Mutating a nanobody against an FHA domain-containing protein

Our target is an FHA domain-containing protein, or possibly one domain of it, from an endosymbiont of Galathealinum brachiosum: MIKVSGSSMARIIQSENGQLTRQYFLKENHVSIGRSTTNLIQLDDTVISSNHAEIFIERDHHGNDIYFLMDLNSKNGSFINKDKVSCKQLKHKDRIRFGHQTFTFIDDKEYLKQNNNEKISQ

The binder is a nanobody, which starts out as: QVQLVESGGGLVQAGGSLRLSCAASGSISSINYRGWYRQAPGKQRELVATIYSSGDTRYADSVKGRFTISRDNAKNTVYLQMNSLKPEDTAVYYCRHVNIYPGSSDDYWGQGTQVTVSS

Co-folded model of the target and the binder:
């Protein structure tokens, strides 16, 4: 698998009964999340603030993309793995919650490694 | 620890300008996130403007085109230039500083500075 240099390769997903129901690719350096239509990820839920949170990318000193979730002082908070957060790095398979909406963070680099291991093991 | 000191608030006529400053001192991380929030009486504290480590900026719709966030890394200071002020901009303005580390972060808020815009 050829990784496209300089592109963000991560997403947040929702699944029901093992079936993917929603997917948002994190293509921008700063992806806004909230109830307002001005957010890149608009979530129509009354307990989600108009400008609720955002996911942004930093680079470590090895040049790897690392992703952060920042709460924008939302009314009901932002959560990673049931812990309320103000700003925290996202790791592959972290569970994210805003109001009643839950997502899983997928780092496609780690997802591809996992899929290759599964093929090898058969 | 990080200490934040806001300054530059005051009383101004509608249509006027103010420049807010937020000086940070203490243990400042190389990757950090800075922003301005405001709280009007009886309302929730809301985002006004954000500046990222990359230098990218983001603004609330209500201030876009009128406010500009910037920073001086040598002084660990973030500014909010507020132009074309309206009475609805009246609020206490708070700066936010987030130290960002691999695997963790520390979040800090200033004490606030009052901005009052008279009609």
């Amino acid at each position: 698998m050829i990784k496209v240099s300089g592109s963000s390769m991560a997403r947040i997903i929702q699944s029901e009964n093992g079936q993917l129901t929603r997917q948002y690719f994190l293509k921008e350096n700063h992806v806004s999340i909230g109830r307002s239509t001005t957010n890149l990820i608009q979530l129509d839920d009354t307990v989600i603030s108009s400008n609720h949170a955002e996911i942004f990318i930093e680079r470590d000193h090895h040049g790897n993309d690392i992703y952060f979730l920042m709460d924008l002082n939302s009314k009901n908070g932002s959560f990673i793995n049931k812990d309320k957060v103000s700003c925290k790095q996202l790791k592959h398979k972290d569970r994210i919650r805003f109001g009643h909406q839950t997502f899983t963070f997928i780092d496609d680099k780690e997802y591809l490694k996992q899929n290759n291991n599964e093929k090898i093991s058969q | 620890q990080v200490q934040l000191v806001e300054s530059g608030g005051g009383l101004v006529q509608a249509g006027g300008s103010l420049r807010l400053s937020c000086a940070a001192s203490g243990s400042i991380s190389s990757i950090n996130y800075r922003g301005w929030y405001r709280q009007a009486p009886g309302k929730q504290r809301e985002l006004v403007a954000t500046i990222y480590s990359s230098g990218d900026t983001r603004y609330a719709d209500s201030v876009k085109g009128r406010f500009t966030i910037s920073r001086d890394n040598a002084k660990n200071t973030v500014y909010l230039q507020m132009n074309s002020l309206k009475p609805e901009d009246t609020a206490v303005y708070y700066c936010r500083h987030v130290n960002i580390y691999p695997g963790s972060s520390d979040d800090y808020w200033g004490q606030g500075t009052q901005v009052t815009v008279s009609s």

Residues are numbered sequentially along each chain, without an antibody numbering scheme. The site spans several target strands, where hydrophobic F56, F68, M70 and C87 lie alongside polar H30, S32, E54 and E58, and loops bearing T38, L72, N73 and S86. The nanobody meets it with its CDR loops and part of its framework. Every complex here is a computer model, and every binding outcome is a prediction drawn from it. Each design is built on the best so far, which we call the parent.

We begin with I to M at position 31 and Y to E at position 52. In the parent, I31 of CDR1 rests against target E58, while Y52 of CDR2 lies on target H30, E54 and F56 and hydrogen bonds to E54. The result is a large predicted loss, with no reliable placement of the binder. A carboxylate facing target E54 could be repelled, though either mutation may contribute.

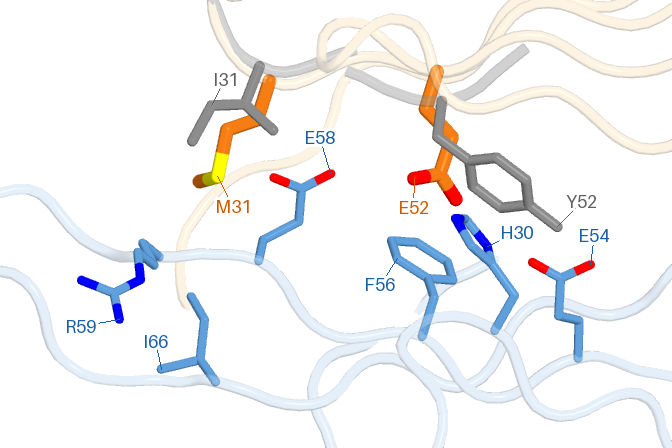
Y to E at 52 and I to M at 31 near target H30, E54, F56 and E58, with old side chains gray, new ones orange and target residues blue. Here and below, any dashes link polar atoms that lie close in one sampled model; a bond that most other predictions lack is treated as absent in the text.

Next come R to T at position 58, R to P at 96 and S to A at 105. R58 in CDR2 hydrogen bonds to target S32 and forms a salt bridge with target E54. In CDR3, R96 touches target M70 and bonds to the backbone of D71, while S105 lies against target C87 and bonds to its backbone. Predicted affinity falls sharply. The binder shifts, and none of the new residues holds a steady contact, plausibly because none can donate the old side-chain hydrogen bonds in the same way.

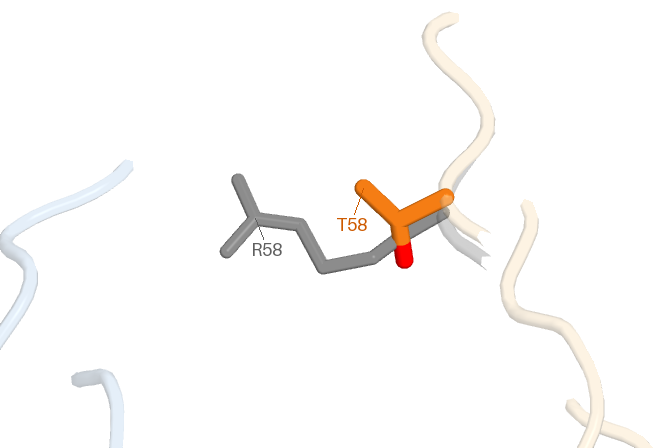
R to T at 58, with the old binder laid onto the new pose and no target residue close enough to draw.

Now we take D to E at position 56, a CDR2 residue resting on target H30, and S to I at 105, the partner of target C87. This is predicted to weaken binding. Binder E56 adds hydrogen bonds to target N29 and H30, and I105 meets target F68, C87 and K88. But the serine's bond is gone, as are contacts from binder G103, D107 and W109, suggesting that the bulkier residue nudges CDR3 out of place.

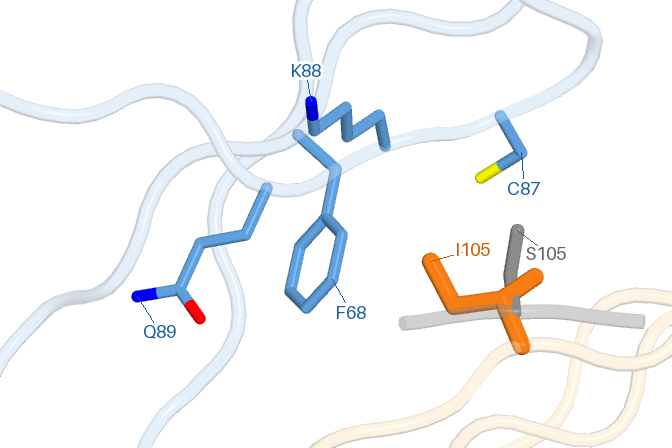
S to I at 105 beside target F68, C87, K88 and Q89.

The following design has I to V at position 100, where CDR3 presses on target F56 and F68. Predicted affinity is essentially unchanged, and the parent stays. Valine keeps F68 but no longer reaches F56, so a slightly smaller hydrophobic group seems adequate.

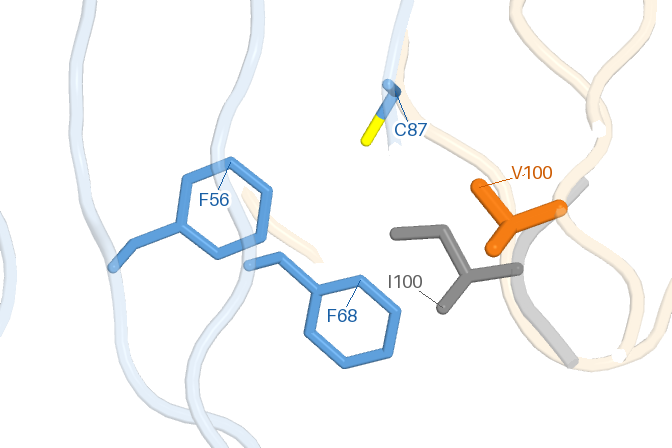
I to V at 100 with target F56, F68 and C87.

Then we combine S to E at position 54, R to Y at 58 and G to L at 103. Binder S54 only grazes target H30, R58 engages target S32 and E54, and the backbone of G103 bonds to target Q89. A large predicted loss follows. The nanobody relocates, putting Y58 against target K109 and K113 and L103 against target L20, T21 and R22. We cannot tell which mutation drives the move.

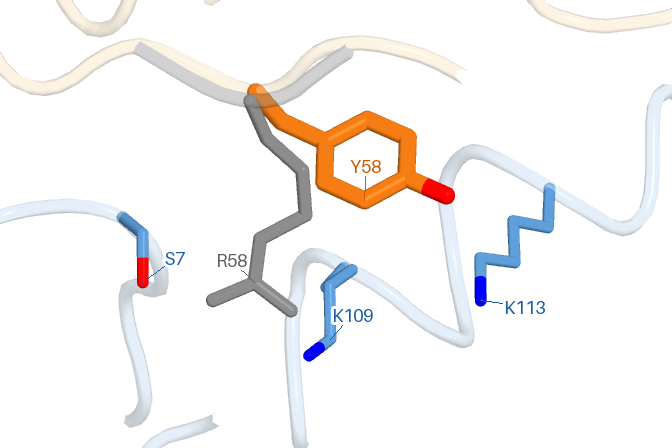
R to Y at 58 near target S7, K109 and K113, with the old binder laid onto the new pose.

Another design pairs R to Y at position 58 with R to I at 96, replacing the arginines that bond to target S32 and E54 and to the D71 backbone. This is predicted to weaken binding greatly, and the model finds no convincing pose. Losing long, positively charged hydrogen-bond donors is a likely cause.

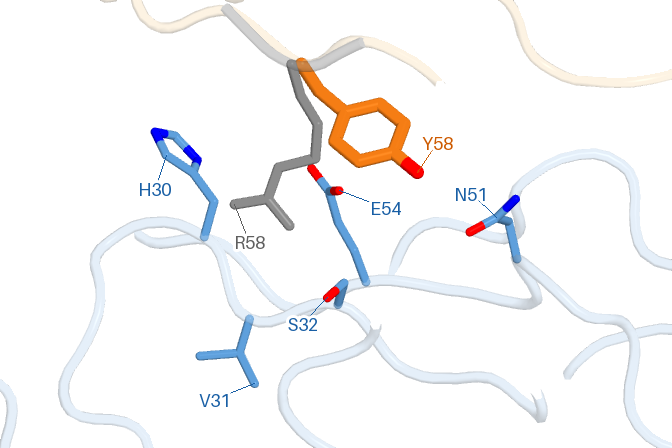
R to Y at 58 near target H30, S32, N51 and E54, with the variant laid onto the earlier pose.

We turn to P to L at position 102, a CDR3 residue that just brushes target Q89. The prediction hardly moves, so we keep the parent. Leucine only skims target D60, I66 and Q89, and probably buries too little surface to matter.

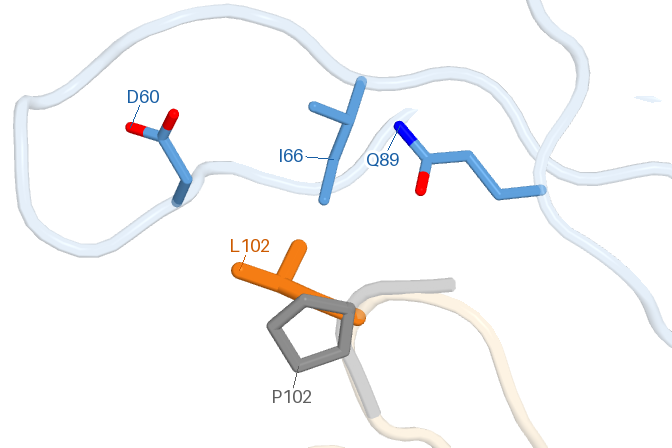
P to L at 102 near target D60, I66 and Q89.

Next is Y to L at position 33 in CDR1, where the tyrosine sits on target M70. This gives a predicted gain and becomes the parent. Leucine contacts target F56 as well as M70. Elsewhere, binder L47 meets target L72, and R96 gains a bond to the backbone of target S86. A smaller, nonpolar side chain may let this hydrophobic surface settle closer.

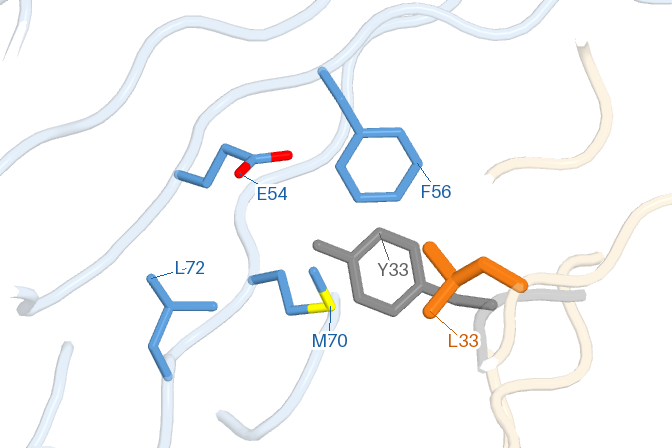
Y to L at 33 among target E54, F56, M70 and L72.

On that background comes I to V at position 31, next to target E58. Predicted binding stays about level, and isoleucine is retained. Valine still touches E58, and binder S53 gains a hydrogen bond to it, while binder L47 leaves target L72. These changes may roughly cancel.

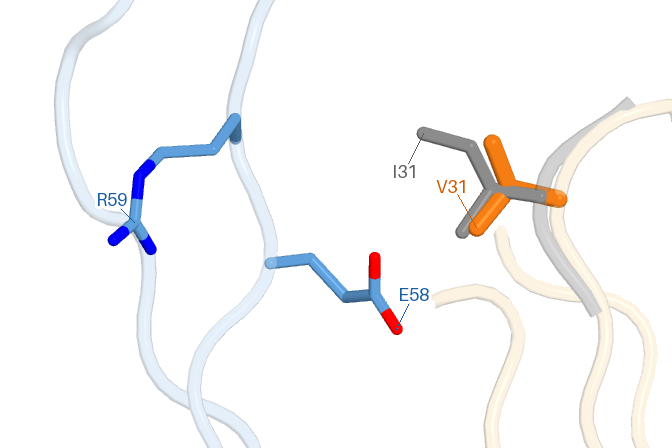
I to V at 31 beside target E58 and R59.

Now consider R to Y at position 96 with S to R at 105. The parent's R96 touches target M70 and bonds to D71 and S86, and S105 bonds to the backbone of target C87. Predicted affinity falls steeply, leaving no dependable pose. Both residues may need their particular reach to meet the target backbone, but this design cannot separate them.

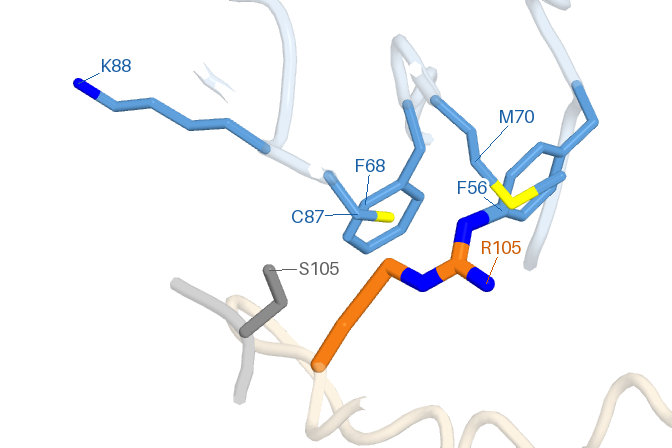
S to R at 105 near target F56, F68, M70, C87 and K88.

Here is a single mutation, Y to L at position 52, replacing the ring that covers target H30, E54 and F56. It brings a large predicted loss. Leucine still contacts H30 and F56, but neither touches nor bonds to E54, and binder R96 loses its bond to the S86 backbone. We can infer that hydrophobic bulk is insufficient here, and that the ring, its hydroxyl or both matter.

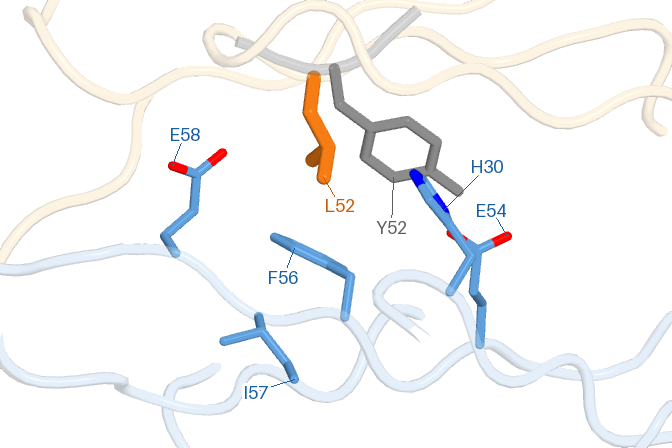
Y to L at 52 with target H30, E54, F56 and E58.

The next design carries L to M at position 33, D to T at 56 and D to N at 107. L33 touches target F56 and M70, D56 touches target H30, and D107 in CDR3 hydrogen bonds to target S86. The combination is predicted to strengthen binding, and all three mutations carry forward. M33 keeps M70, T56 keeps H30, and N107 is left barely reaching S86. Binder Y37 now bonds to the target L72 backbone, L47 moves to target N51, and V98 meets target M70, while R45 lets go of target N73. This resettling may explain the gain, but no single mutation can be credited.

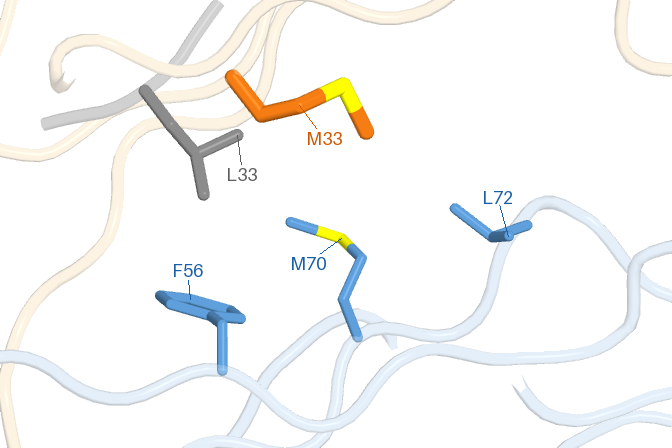
L to M at 33 beside target F56, M70 and L72.

From this parent we make Y to T at position 52, R to H at 96 and P to T at 102. Y52 covers target H30, E54 and F56, R96 bonds to the target D71 backbone, and P102 brushes target F68 and Q89. Predicted affinity falls a long way. In an altered pose, T52 and H96 make only glancing contact, and T102 bonds to target H62. The shorter residues at 52 and 96 probably cannot hold the original arrangement.

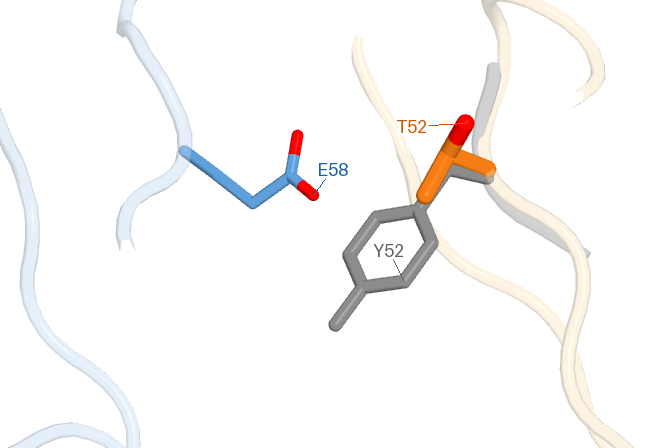
Y to T at 52 near target E58, with the old binder laid onto the new pose.

Then come Y to A at position 52, R to Y at 58 and Y to K at 101. Y52 and R58 both engage target E54, while Y101 in CDR3 only grazes target F68. We see a large predicted loss and no trustworthy pose. Removing the tyrosine ring at 52 could be enough, given the result with leucine.

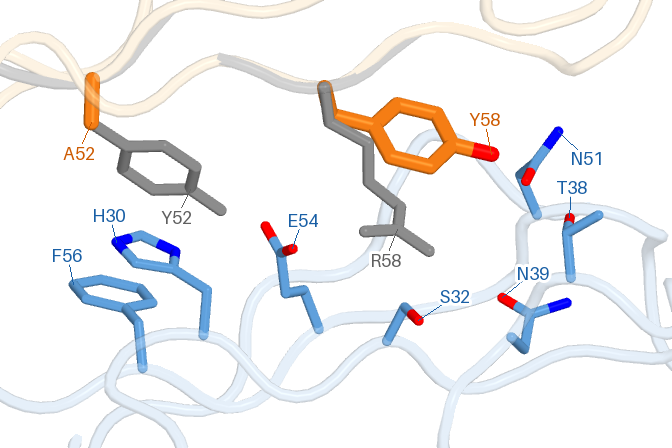
R to Y at 58 and Y to A at 52 near target H30, S32, E54 and F56, with the variant laid onto the earlier pose.

We next pair R to D at position 58 with I to F at 100. R58 forms its salt bridge with target E54, and I100 now nestles among target F56, F68, M70 and C87. This is predicted to weaken binding severely, and no clear pose emerges. Aspartate could repel E54, phenylalanine could overfill the hydrophobic patch, or both.

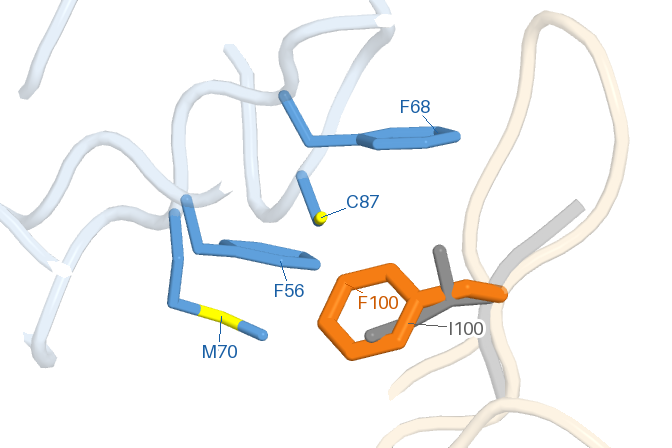
I to F at 100 among target F56, F68, M70 and C87, with the variant laid onto the earlier pose.

Now take T to Y at position 56, which rests on target H30, and N to D at 107, which scarcely reaches target S86. Predicted affinity rises, and both mutations are kept. Y56 lies against H30, perhaps offering it a broader surface, and D107 restores the hydrogen bond to S86. Either could account for the gain. Binder R58 gives up its salt bridge with E54 and bonds to target S32, N39 and N51, so that bridge appears dispensable.

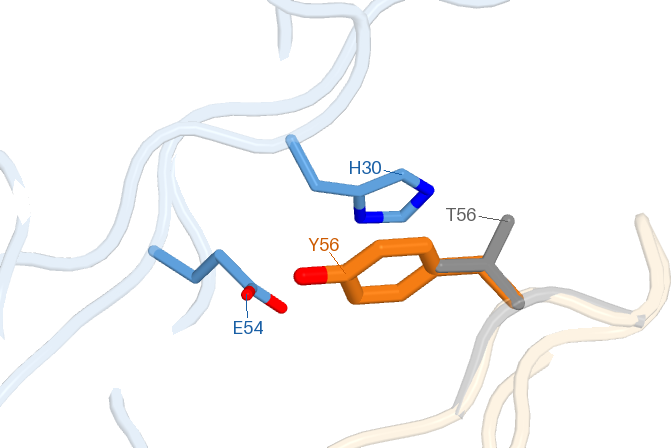
T to Y at 56 beside target H30 and E54.

That design is the best overall, with a confidently modelled interface and a large predicted gain over the start. Its net mutations are Y to M at position 33 and D to Y at 56: QVQLVESGGGLVQAGGSLRLSCAASGSISSINMRGWYRQAPGKQRELVATIYSSGYTRYADSVKGRFTISRDNAKNTVYLQMNSLKPEDTAVYYCRHVNIYPGSSDDYWGQGTQVTVSS

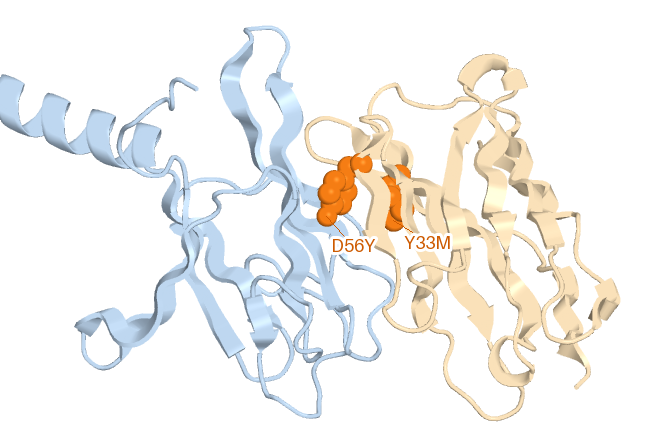
The whole final complex, with the target pale blue, the binder pale orange and side chains that differ from the start as orange spheres.

So what does this target want? The predictions most clearly favor tyrosine at binder position 52, covering target H30 and F56 and bonding to E54. They favor arginine at 58 for the polar patch around target S32, and arginine at 96 and a small serine at 105 for the target backbone at D71 and C87, although these were only ever replaced alongside other mutations.

Against the target's hydrophobic patch, the predictions favor moderately sized nonpolar side chains: leucine or methionine at 33, and isoleucine or valine at 100. Tyrosine at 56 and aspartate at 107 do well together against target H30 and S86, while positions 31 and 102 tolerate the nonpolar swaps tested alone. The models argue against shrinking the residue at 52, giving up either arginine or enlarging 105, and more tentatively against placing acidic side chains at 52 or 58, facing target E54.